Redesigning an antibody Fv against a Halorubrum protein adenylyltransferase

The target was a protein adenylyltransferase from Halorubrum, possibly a single domain of it, with this sequence: MGSLTPKLEQEYPISELSIFGSYARGEQESDSDLDILVAFDKPVTLFDLVRLENELAEELGIEVNLVTKDSLKPRIETRVRDELVTV

The site lay along a helix and the strand beside it. The binder was an antibody Fv, made of heavy chain (HC) and light chain (LC) variable domains, and it started as: VH: QVQLQQSGPGLVKPSQTLSLTCGISGDSITNEYSYWNWLRQSPSRGLEWLGRTYVNQRWSNDYAVSMKSRITINPDTSRNQFSLQLNSVTPEDTAVYYCARLLYVDEGRGHFSFDVWGRGTLVTVSS VL: QSVLTQPPSASGTPGQRVTISCSGSSSNIGGRNVNWYQQVPGKPPKLLIYYINRRPSGVSDRFSGSKSGTSASLAISGLQSEDEADYYCEALDNKTMLMVFGGGTKLTVL

Folding the sequences together gives this model.
């Protein structure tokens, strides 16, 4: 995760990148998706989101579910914020 | 139901500009999840993506690398339609031209597919 | 040349199972945004399978999709005469974010 962040920040205007869900809680199973919360300091396209998600999955060798900060619902957002592991 | 209505001439002379229009009903051309595309199909080249126009805060266009020097796709929000212009055509540009909606869907993973197509317009480039 | 490689033709008899392959690369099929279209002669393409293996409403469960590495496959079970059509695979290229197509496969039902 740490070695990936500088490369990704050159390609995407990422302002935050964090892990949540089962991986953040240490409850992941072998088929668990890695849940990643991302924020951007400039607008990106839906194509950019799909590409970033795929690049993370390839680099990490596991399935990745990429979620933007703006797409979180208020009540779910509070729970996710409490479990974030910054990368 | 979303429908696409194509119009434009079926015969174009070499070196001239091919021009087609695609009208949209049942969706808005400014829908943030909809991407408005032109494709073409010929026996020699099969199905070939040409380009798209869409709204991402502002109007954006993407074109196939092979087409960038000759192609323009313009949206018209007041008429809810978009156009194709292909300059300097040759007989190699003879094809059935389709407009299509590329739709973004998030069912756990975001993805794109062409879920609505126009009926197609045969354009023949001949002197 | 099409970016994705499909066999130019396939055939089967009614009731059989037929598969159509689609070969690509890590940047396109490997990115998992893989779709299939059915084109009956004289009509535009119709979305048949999206995102590797999902079916739109109204598409028979006789159609199924799969992917292994950089190759995708469309399977048609219980072949019927109305399945005679051209079939195209398509993918989003993750390096360019452009759509790429296969050359198409003409399915003949004997």
């Amino acid at each position: 995760m740490g070695s990936l962040t500088p490369k990704l920040e050159q390609e995407y205007p990422i302002s935050e990148l964090s892990i949540f869900g089962s991986y953040a809680r240490g409850e992941q199973e072998s088929d668990s998706d890695l849940d990643i919360l991302v924020a951007f300091d400039k607008p990106v396209t839906l194509f950019d989101l799909v590409r970033l998600e795929n690049e993370l999955a390839e680099e990490l060798g596991i399935e990745v579910n990429l979620v933007t900060k703006d797409s979180l619902k208020p009540r779910i957002e509070t729970r996710v914020r409490d479990e974030l592991v910054t990368v | 139901q979303v429908q696409l209505q194509q119009s434009g001439p079926g015969l174009v002379k070499p070196s001239q500009t091919l021009s087609l229009t695609c009208g949209i009903s049942g969706d808005s051309i400014t829908n943030e999840y909809s991407y408005w595309n032109w494709l073409r199909q010929s026996p020699s080249r099969g199905l070939e993506w040409l380009g798209r126009t869409y709204v991402n805060q502002r109007w954006s266009n993407d074109y196939a690398v092979s087409m960038k020097s000759r192609i323009t796709i313009n949206p018209d929000t007041s008429r809810n339609q978009f156009s194709l212009q292909l300059n300097s055509v040759t007989p190699e540009d003879t094809a059935v031209y389709y407009c299509a909606r590329l739709l973004y869907v998030d069912e756990g993973r975001g993805h794109f597919s062409f879920d609505v197509w126009g009926r197609g317009t045969l354009v023949t480039v001949s002197s | 040349q099409s970016v994705l490689t499909q066999p130019p033709s396939a055939s089967g008899t009614p009731g059989q199972r037929v598969t159509i392959s689609c070969s690509g690369s890590s940047s396109n099929i490997g990115g998992r945004n893989v779709n299939w279209y059915q084109q009956v002669p004289g009509k535009p393409p119709k979305l048949l399978i999206y995102y590797i293996n999902r079916r739109p409403s109204g598409v028979s469960d006789r159609f199924s999709g799969s992917k292994s590495g950089t190759s995708a496959s469309l399977a048609i079970s219980g072949l019927q005469s109305e399945d005679e059509a051209d079939y195209y695979c398509e993918a989003l290229d993750n390096k360019t974010m452009l759509m790429v197509f296969g050359g198409g496969t003409k399915l003949t039902v004997l």

Numbering runs sequentially along each chain. The target helix presented hydrophobic Leu46, Phe47, Leu49 and Val50, followed by polar Arg51, Glu53, Asn54 and Glu58, while the strand carried Val64, Asn65 and Leu66, just after Glu63. Initially, HC Tyr35, HC Phe112 and LC Leu92 were among the residues surrounding target Phe47, and HC Arg109 and LC Arg32 formed salt bridges with target Glu63. All structures and effects on binding described here came from computation, and none was measured.

The first candidate combined HC Gly108His with HC Gly110Asp and was predicted to bind far worse than the starting design. The glycines had only grazed target Asn65 and Val50, respectively, and the new complex could not be placed reliably. An aspartate near hydrophobic Val50 may have been costly, though the histidine could also be responsible.

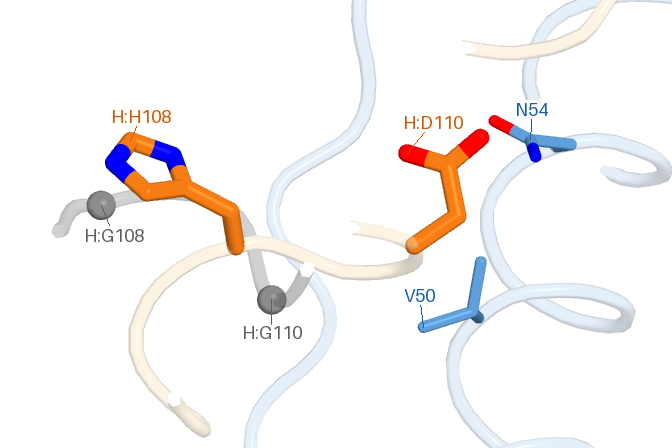
HC Gly110Asp and Gly108His laid onto the earlier pose near target Val50 and Asn54, with old side chains gray, new ones orange and target residues blue. Here and below, any dashes link polar atoms that lie close in one sampled model; some don't hold up in repeat predictions, and the text doesn't count them.

Pairing HC Leu102Lys with LC Leu92Gln also gave far worse predicted binding. Both leucines had rested against target Phe47, with LC Leu92 reaching Val50 too. No dependable pose emerged, plausibly because charged and polar groups cover an aromatic ring poorly.

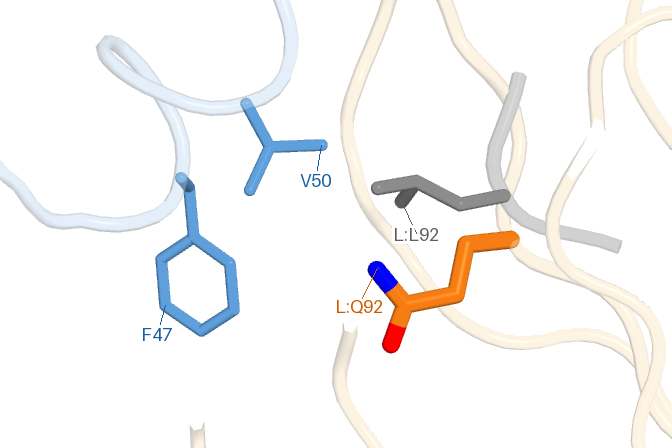
LC Leu92Gln beside target Phe47 and Val50.

With HC Arg52His and HC Phe112Asn, the Fv was predicted to bind worse. The arginine had leaned on target Phe47, and the phenylalanine had spanned Leu46, Phe47 and Val50. The new arrangement was uncertain, but a small amide seemed unlikely to replace that broad hydrophobic surface.

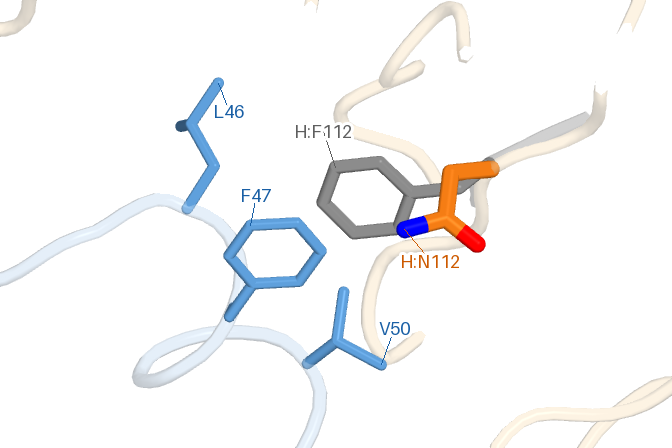
HC Phe112Asn laid onto the earlier pose, with target Leu46, Phe47 and Val50.

The single swap HC Gly110Leu was predicted to bind better, and replaced the starting design as the current lead. Where glycine had brushed target Val50, leucine packed against Leu49, probably filling vacant hydrophobic space. The Fv also shifted. HC Tyr35 gained a hydrogen bond to the target Leu46 backbone and HC Asn56 reached target Pro43 and Val44, while HC Arg109 lost its salt bridge to target Glu63.

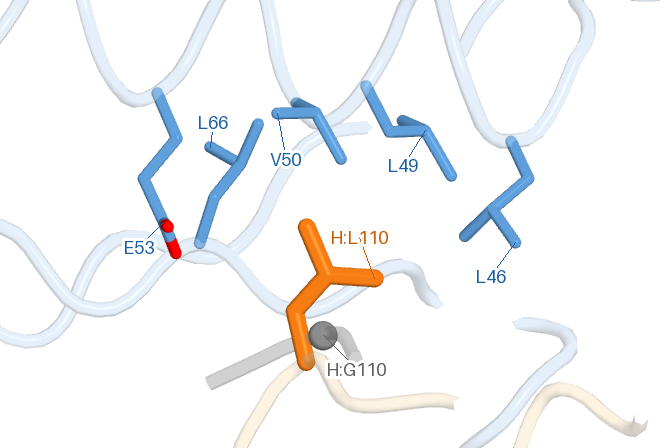
HC Gly110Leu among target Leu46, Leu49, Val50, Glu53 and Leu66, with the old binder laid onto the new pose.

Next came HC Tyr33Phe with HC Tyr35Lys, predicted to bind far worse than the current lead. Tyr33 had no consistent partner, whereas Tyr35 had covered target Leu46 and Phe47 besides making its backbone hydrogen bond. Losing that ring was the likelier cause, though there was no trustworthy pose to check.

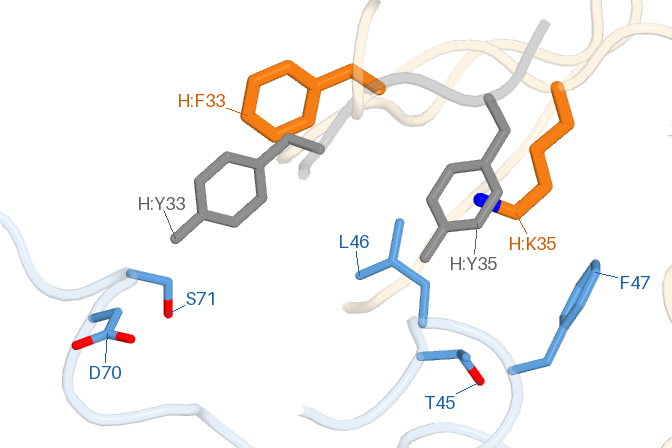
HC Tyr35Lys and Tyr33Phe near target Thr45, Leu46 and Phe47.

HC Arg109Tyr together with LC Asn94Tyr left predicted binding about unchanged, and neither was kept. The HC swap gave up a salt bridge to target Asp33. The LC tyrosine, replacing a marginal contact, packed against target Asn54 and hydrogen bonded to Glu58. Gains and losses may have cancelled as the pose moved.

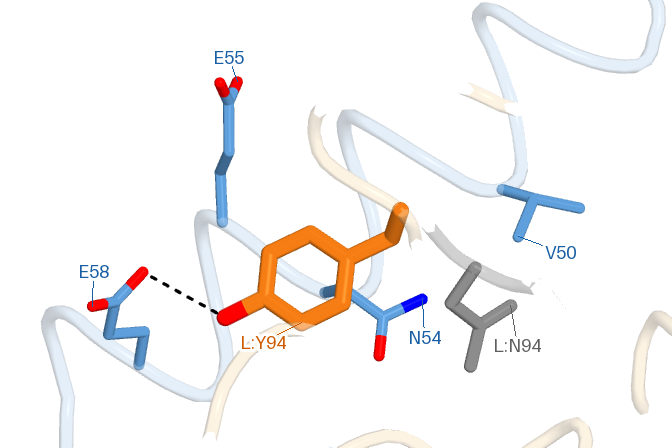
LC Asn94Tyr with target Val50, Asn54, Glu55 and Glu58.

A candidate carrying HC Asp106Met, HC Leu110Ile and LC Arg32Gly was predicted to bind far worse. It removed the aspartate that bonded to target Ser71, reshaped the side chain against Leu49, and deleted an arginine that paired with Asp33 and Glu63. Losing that charge complementarity could well have mattered, but the binding mode was unresolved and no swap was isolated.

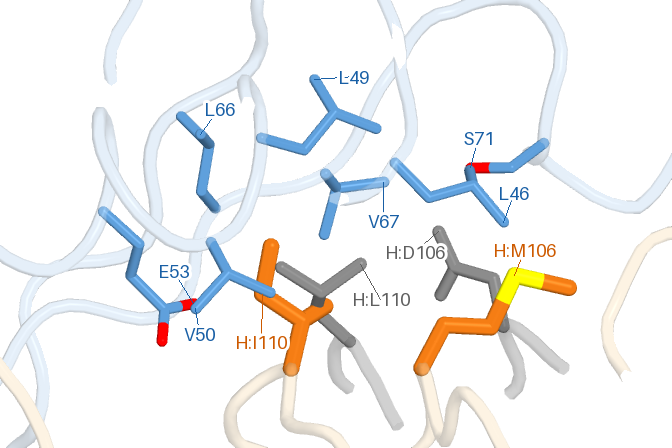
HC Leu110Ile and Asp106Met near target Leu49, Leu66 and Ser71.

Combining HC Asn56Ser and LC Lys95Asn produced a candidate predicted to bind better, and both were carried forward. The serine merely skimmed target Thr45, where asparagine had lain along Pro43, Val44 and Thr45, and LC Asn95 hardly reached target Arg51. These local contacts did not explain the gain. It may have come from the accompanying shift, which brought HC Tyr33 onto target Leu46 and HC Tyr104 onto target Val50.

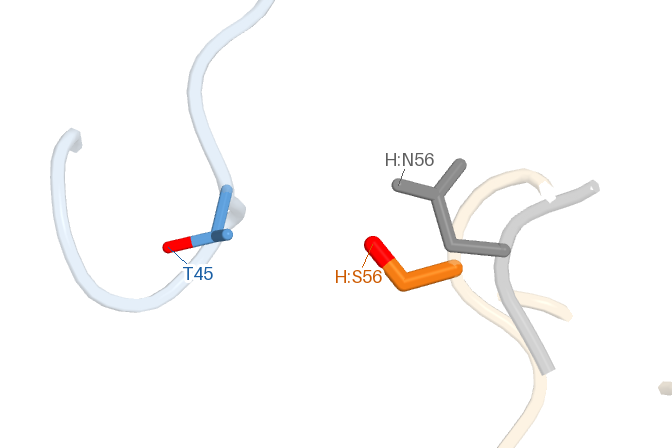
HC Asn56Ser beside target Thr45, with the old binder laid onto the new pose.

HC Tyr104Phe, HC Asp106Ser and LC Met97Gln were together predicted to bind better, giving a new current lead. Phe104 held target Leu46 and Val50 as tyrosine had, and HC position 106 had no lasting contact before or after. The glutamine stayed against target Phe47 and traded methionine's packing on Asp48 and Arg51 for a hydrogen bond to Asp48. An amide may suit this border between hydrophobic and charged surface.

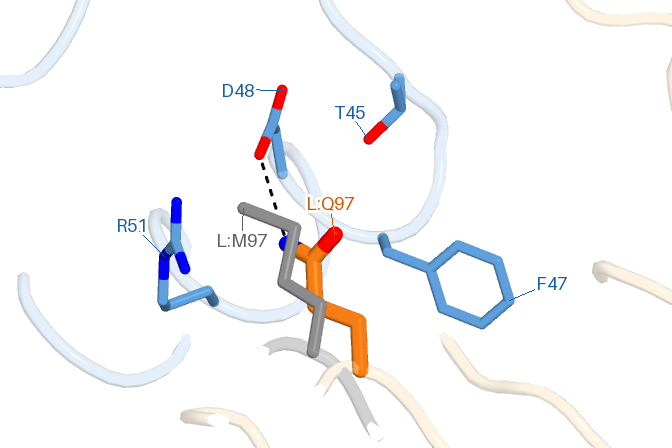
LC Met97Gln with target Thr45, Phe47, Asp48 and Arg51.

For HC Tyr35Gly, HC Val105Ile and LC Asn33Gln, the prediction was far worse binding. Of the original residues, only the tyrosine had made substantial contact, against target Phe47. The candidate found no convincing pose, and suspicion again fell on removal of that ring.

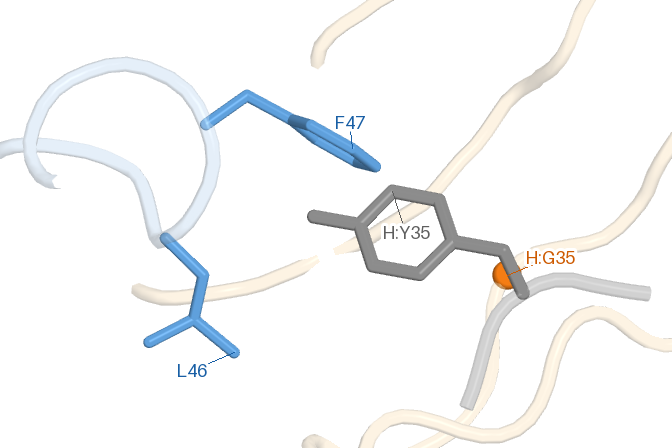
HC Tyr35Gly next to target Leu46 and Phe47.

HC Phe104Tyr and HC Leu110Gly restored two starting residues, and the result was predicted to bind worse. By then the leucine was packing against target Leu49, Val50, Glu53 and Leu66, with its backbone hydrogen bonded to Glu53. Glycine kept only glancing contact, and the tyrosine held target Leu46 but not Val50. This agreed with the earlier effect of leucine alone.

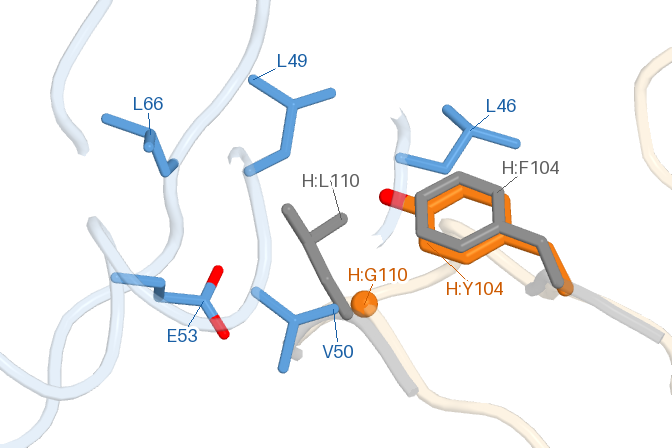
HC Leu110Gly and Phe104Tyr with target Leu46, Leu49, Val50, Glu53 and Leu66.

The combination of HC Arg52Gln, HC Leu110Val and HC Phe112Tyr was predicted to bind far worse. Glutamine let go of target Phe47, and the shorter valine no longer reached Leu49. Tyrosine surrendered the phenylalanine's packing on Leu46 and Phe47 and scarcely met Val50, suggesting that a hydroxyl fitted this nonpolar spot badly. LC hydrogen bonds to target Asp48, Arg51 and Asn54 disappeared too.

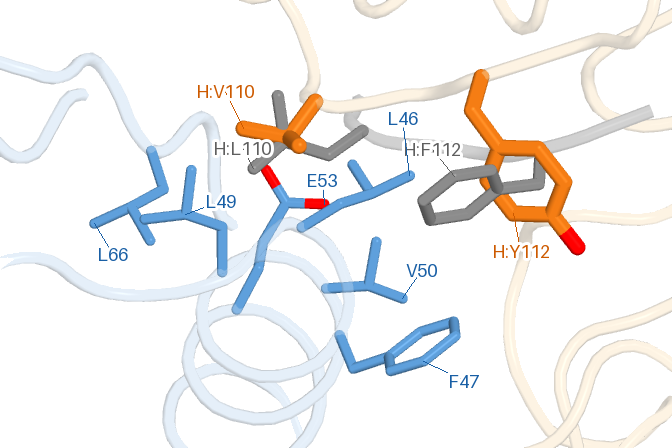
HC Leu110Val and Phe112Tyr near target Leu46, Phe47, Leu49 and Val50.

With HC Thr30Ser, HC Ser113Ile and LC Asn94Glu, the candidate was predicted to bind better and became the current lead. The glutamate preserved the packing and backbone hydrogen bond with target Arg51 and added a hydrogen bond to Asn54, while LC Gln97 gained one to target Thr45. Neither HC position engaged the target steadily, so the glutamate offered the most direct explanation, although effects on loop shape remained possible.

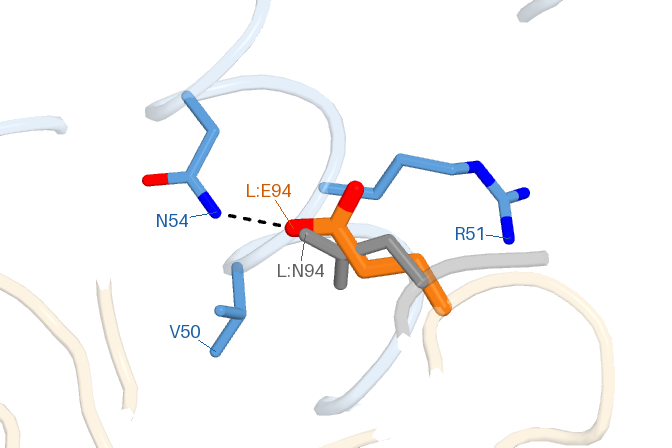
LC Asn94Glu beside target Val50, Arg51 and Asn54.

Swapping in HC Leu110Ser and LC Leu92Tyr made predicted binding far worse. Serine retained the backbone hydrogen bond to target Glu53 but lost the packing against Leu49, Glu53 and Leu66. The tyrosine kept leucine's partners, added target Arg51 and bonded to the Phe47 backbone. Those additions apparently could not offset the vacated hydrophobic surface, or the larger ring carried its own cost.

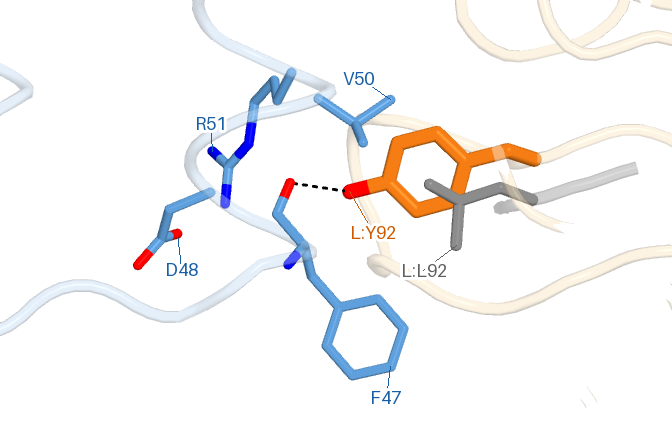
LC Leu92Tyr with target Phe47, Asp48, Val50 and Arg51.

On its own, HC Phe112Asp was predicted to bind far worse. A ring covering target Leu46, Phe47 and Val50 became a short carboxylate, and the Fv no longer had a well-defined placement. This isolated the importance of position 112, where aspartate presumably lost packing and would have to shed water with no polar partner in return.

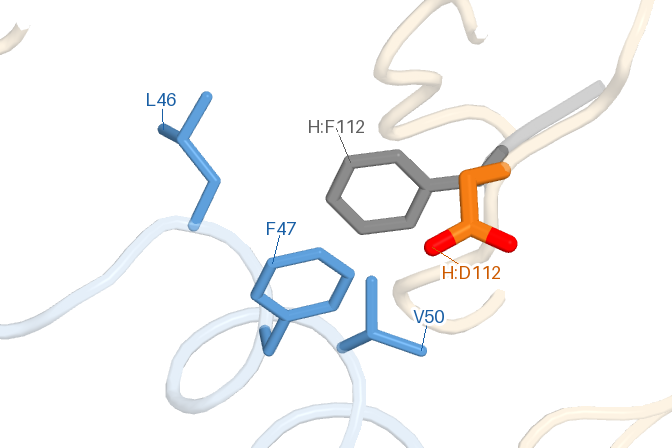
HC Phe112Asp laid onto the earlier pose against target Leu46, Phe47 and Val50.

Another candidate joined HC Phe104Val, HC Leu110His and LC Tyr51His, and was predicted to bind far worse. The phenylalanine had contacted target Leu46 and the leucine Leu49, Glu53 and Leu66, while the tyrosine was peripheral. With the pose in doubt, poorer hydrophobic coverage by the HC swaps was only an inference.

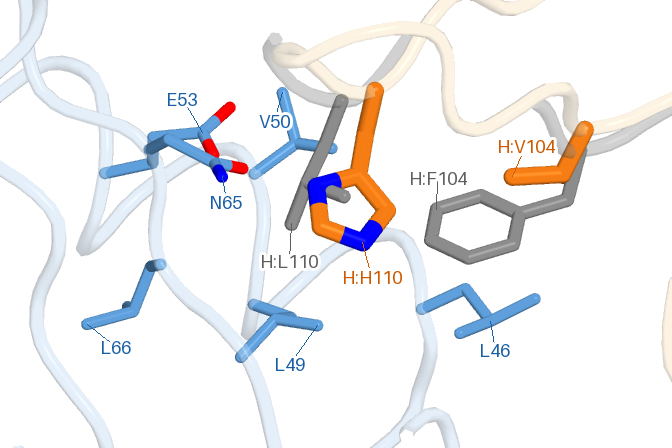
HC Leu110His and Phe104Val near target Leu46, Leu49, Glu53 and Leu66.

Given HC Gln57Gly, HC Arg109Lys and HC Phe112Leu, the Fv was predicted to bind worse. Glycine largely lost touch with target Pro43. Lysine kept the salt bridge to Asp33 but not to Glu63, perhaps because its amine spans less than a guanidinium group. Leucine met the same target residues as phenylalanine, though possibly less fully.

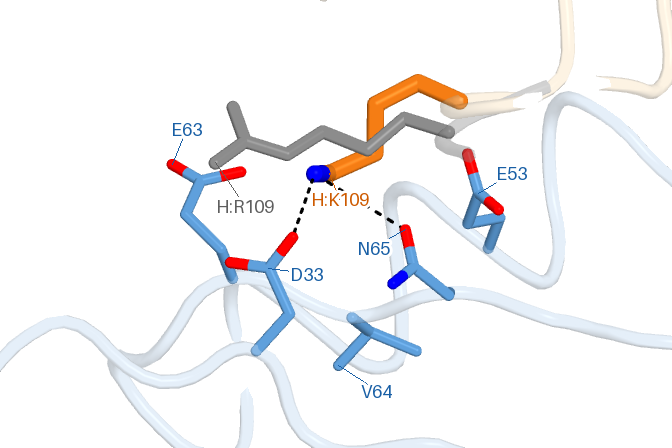
HC Arg109Lys with target Asp33, Glu53, Glu63, Val64 and Asn65.

The best design overall carried HC Thr30Ser, Asn56Ser, Tyr104Phe, Asp106Ser, Gly110Leu and Ser113Ile, with LC Asn94Glu, Lys95Asn and Met97Gln. It had a confidently modelled interface and was predicted to bind far better than the start. Its sequence was: VH: QVQLQQSGPGLVKPSQTLSLTCGISGDSISNEYSYWNWLRQSPSRGLEWLGRTYVSQRWSNDYAVSMKSRITINPDTSRNQFSLQLNSVTPEDTAVYYCARLLFVSEGRLHFIFDVWGRGTLVTVSS VL: QSVLTQPPSASGTPGQRVTISCSGSSSNIGGRNVNWYQQVPGKPPKLLIYYINRRPSGVSDRFSGSKSGTSASLAISGLQSEDEADYYCEALDENTQLMVFGGGTKLTVL

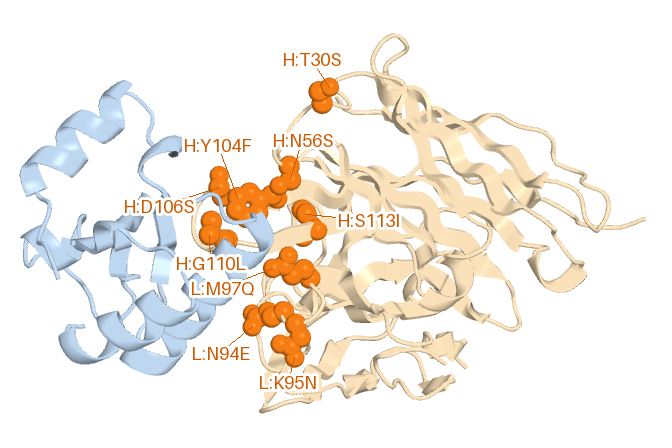
The whole final complex, with the target pale blue, the binder pale orange and side chains that differ from the start as orange spheres.

The predictions favored a hydrophobic cover over target Leu46, Phe47 and Val50, built from HC Phe112, HC Tyr35, an aromatic ring at HC 104 and LC Leu92, flanked by HC Tyr33 and Arg52. They also favored leucine at HC 110, reaching target Leu49 and Leu66. HC positions 110 and 112 had the firmest evidence, since only they were changed alone.

Around that core, the preferred designs kept arginines at HC 109 and LC 32 for the target's acidic Asp33, Glu58 and Glu63, and placed hydrogen-bonding side chains at LC 94 and 97 for target Asn54, Thr45 and Asp48. The predictions argued against small, polar or charged replacements for the hydrophobic core residues, and even conservative swaps at HC 110 and 112 appeared only in candidates expected to bind worse.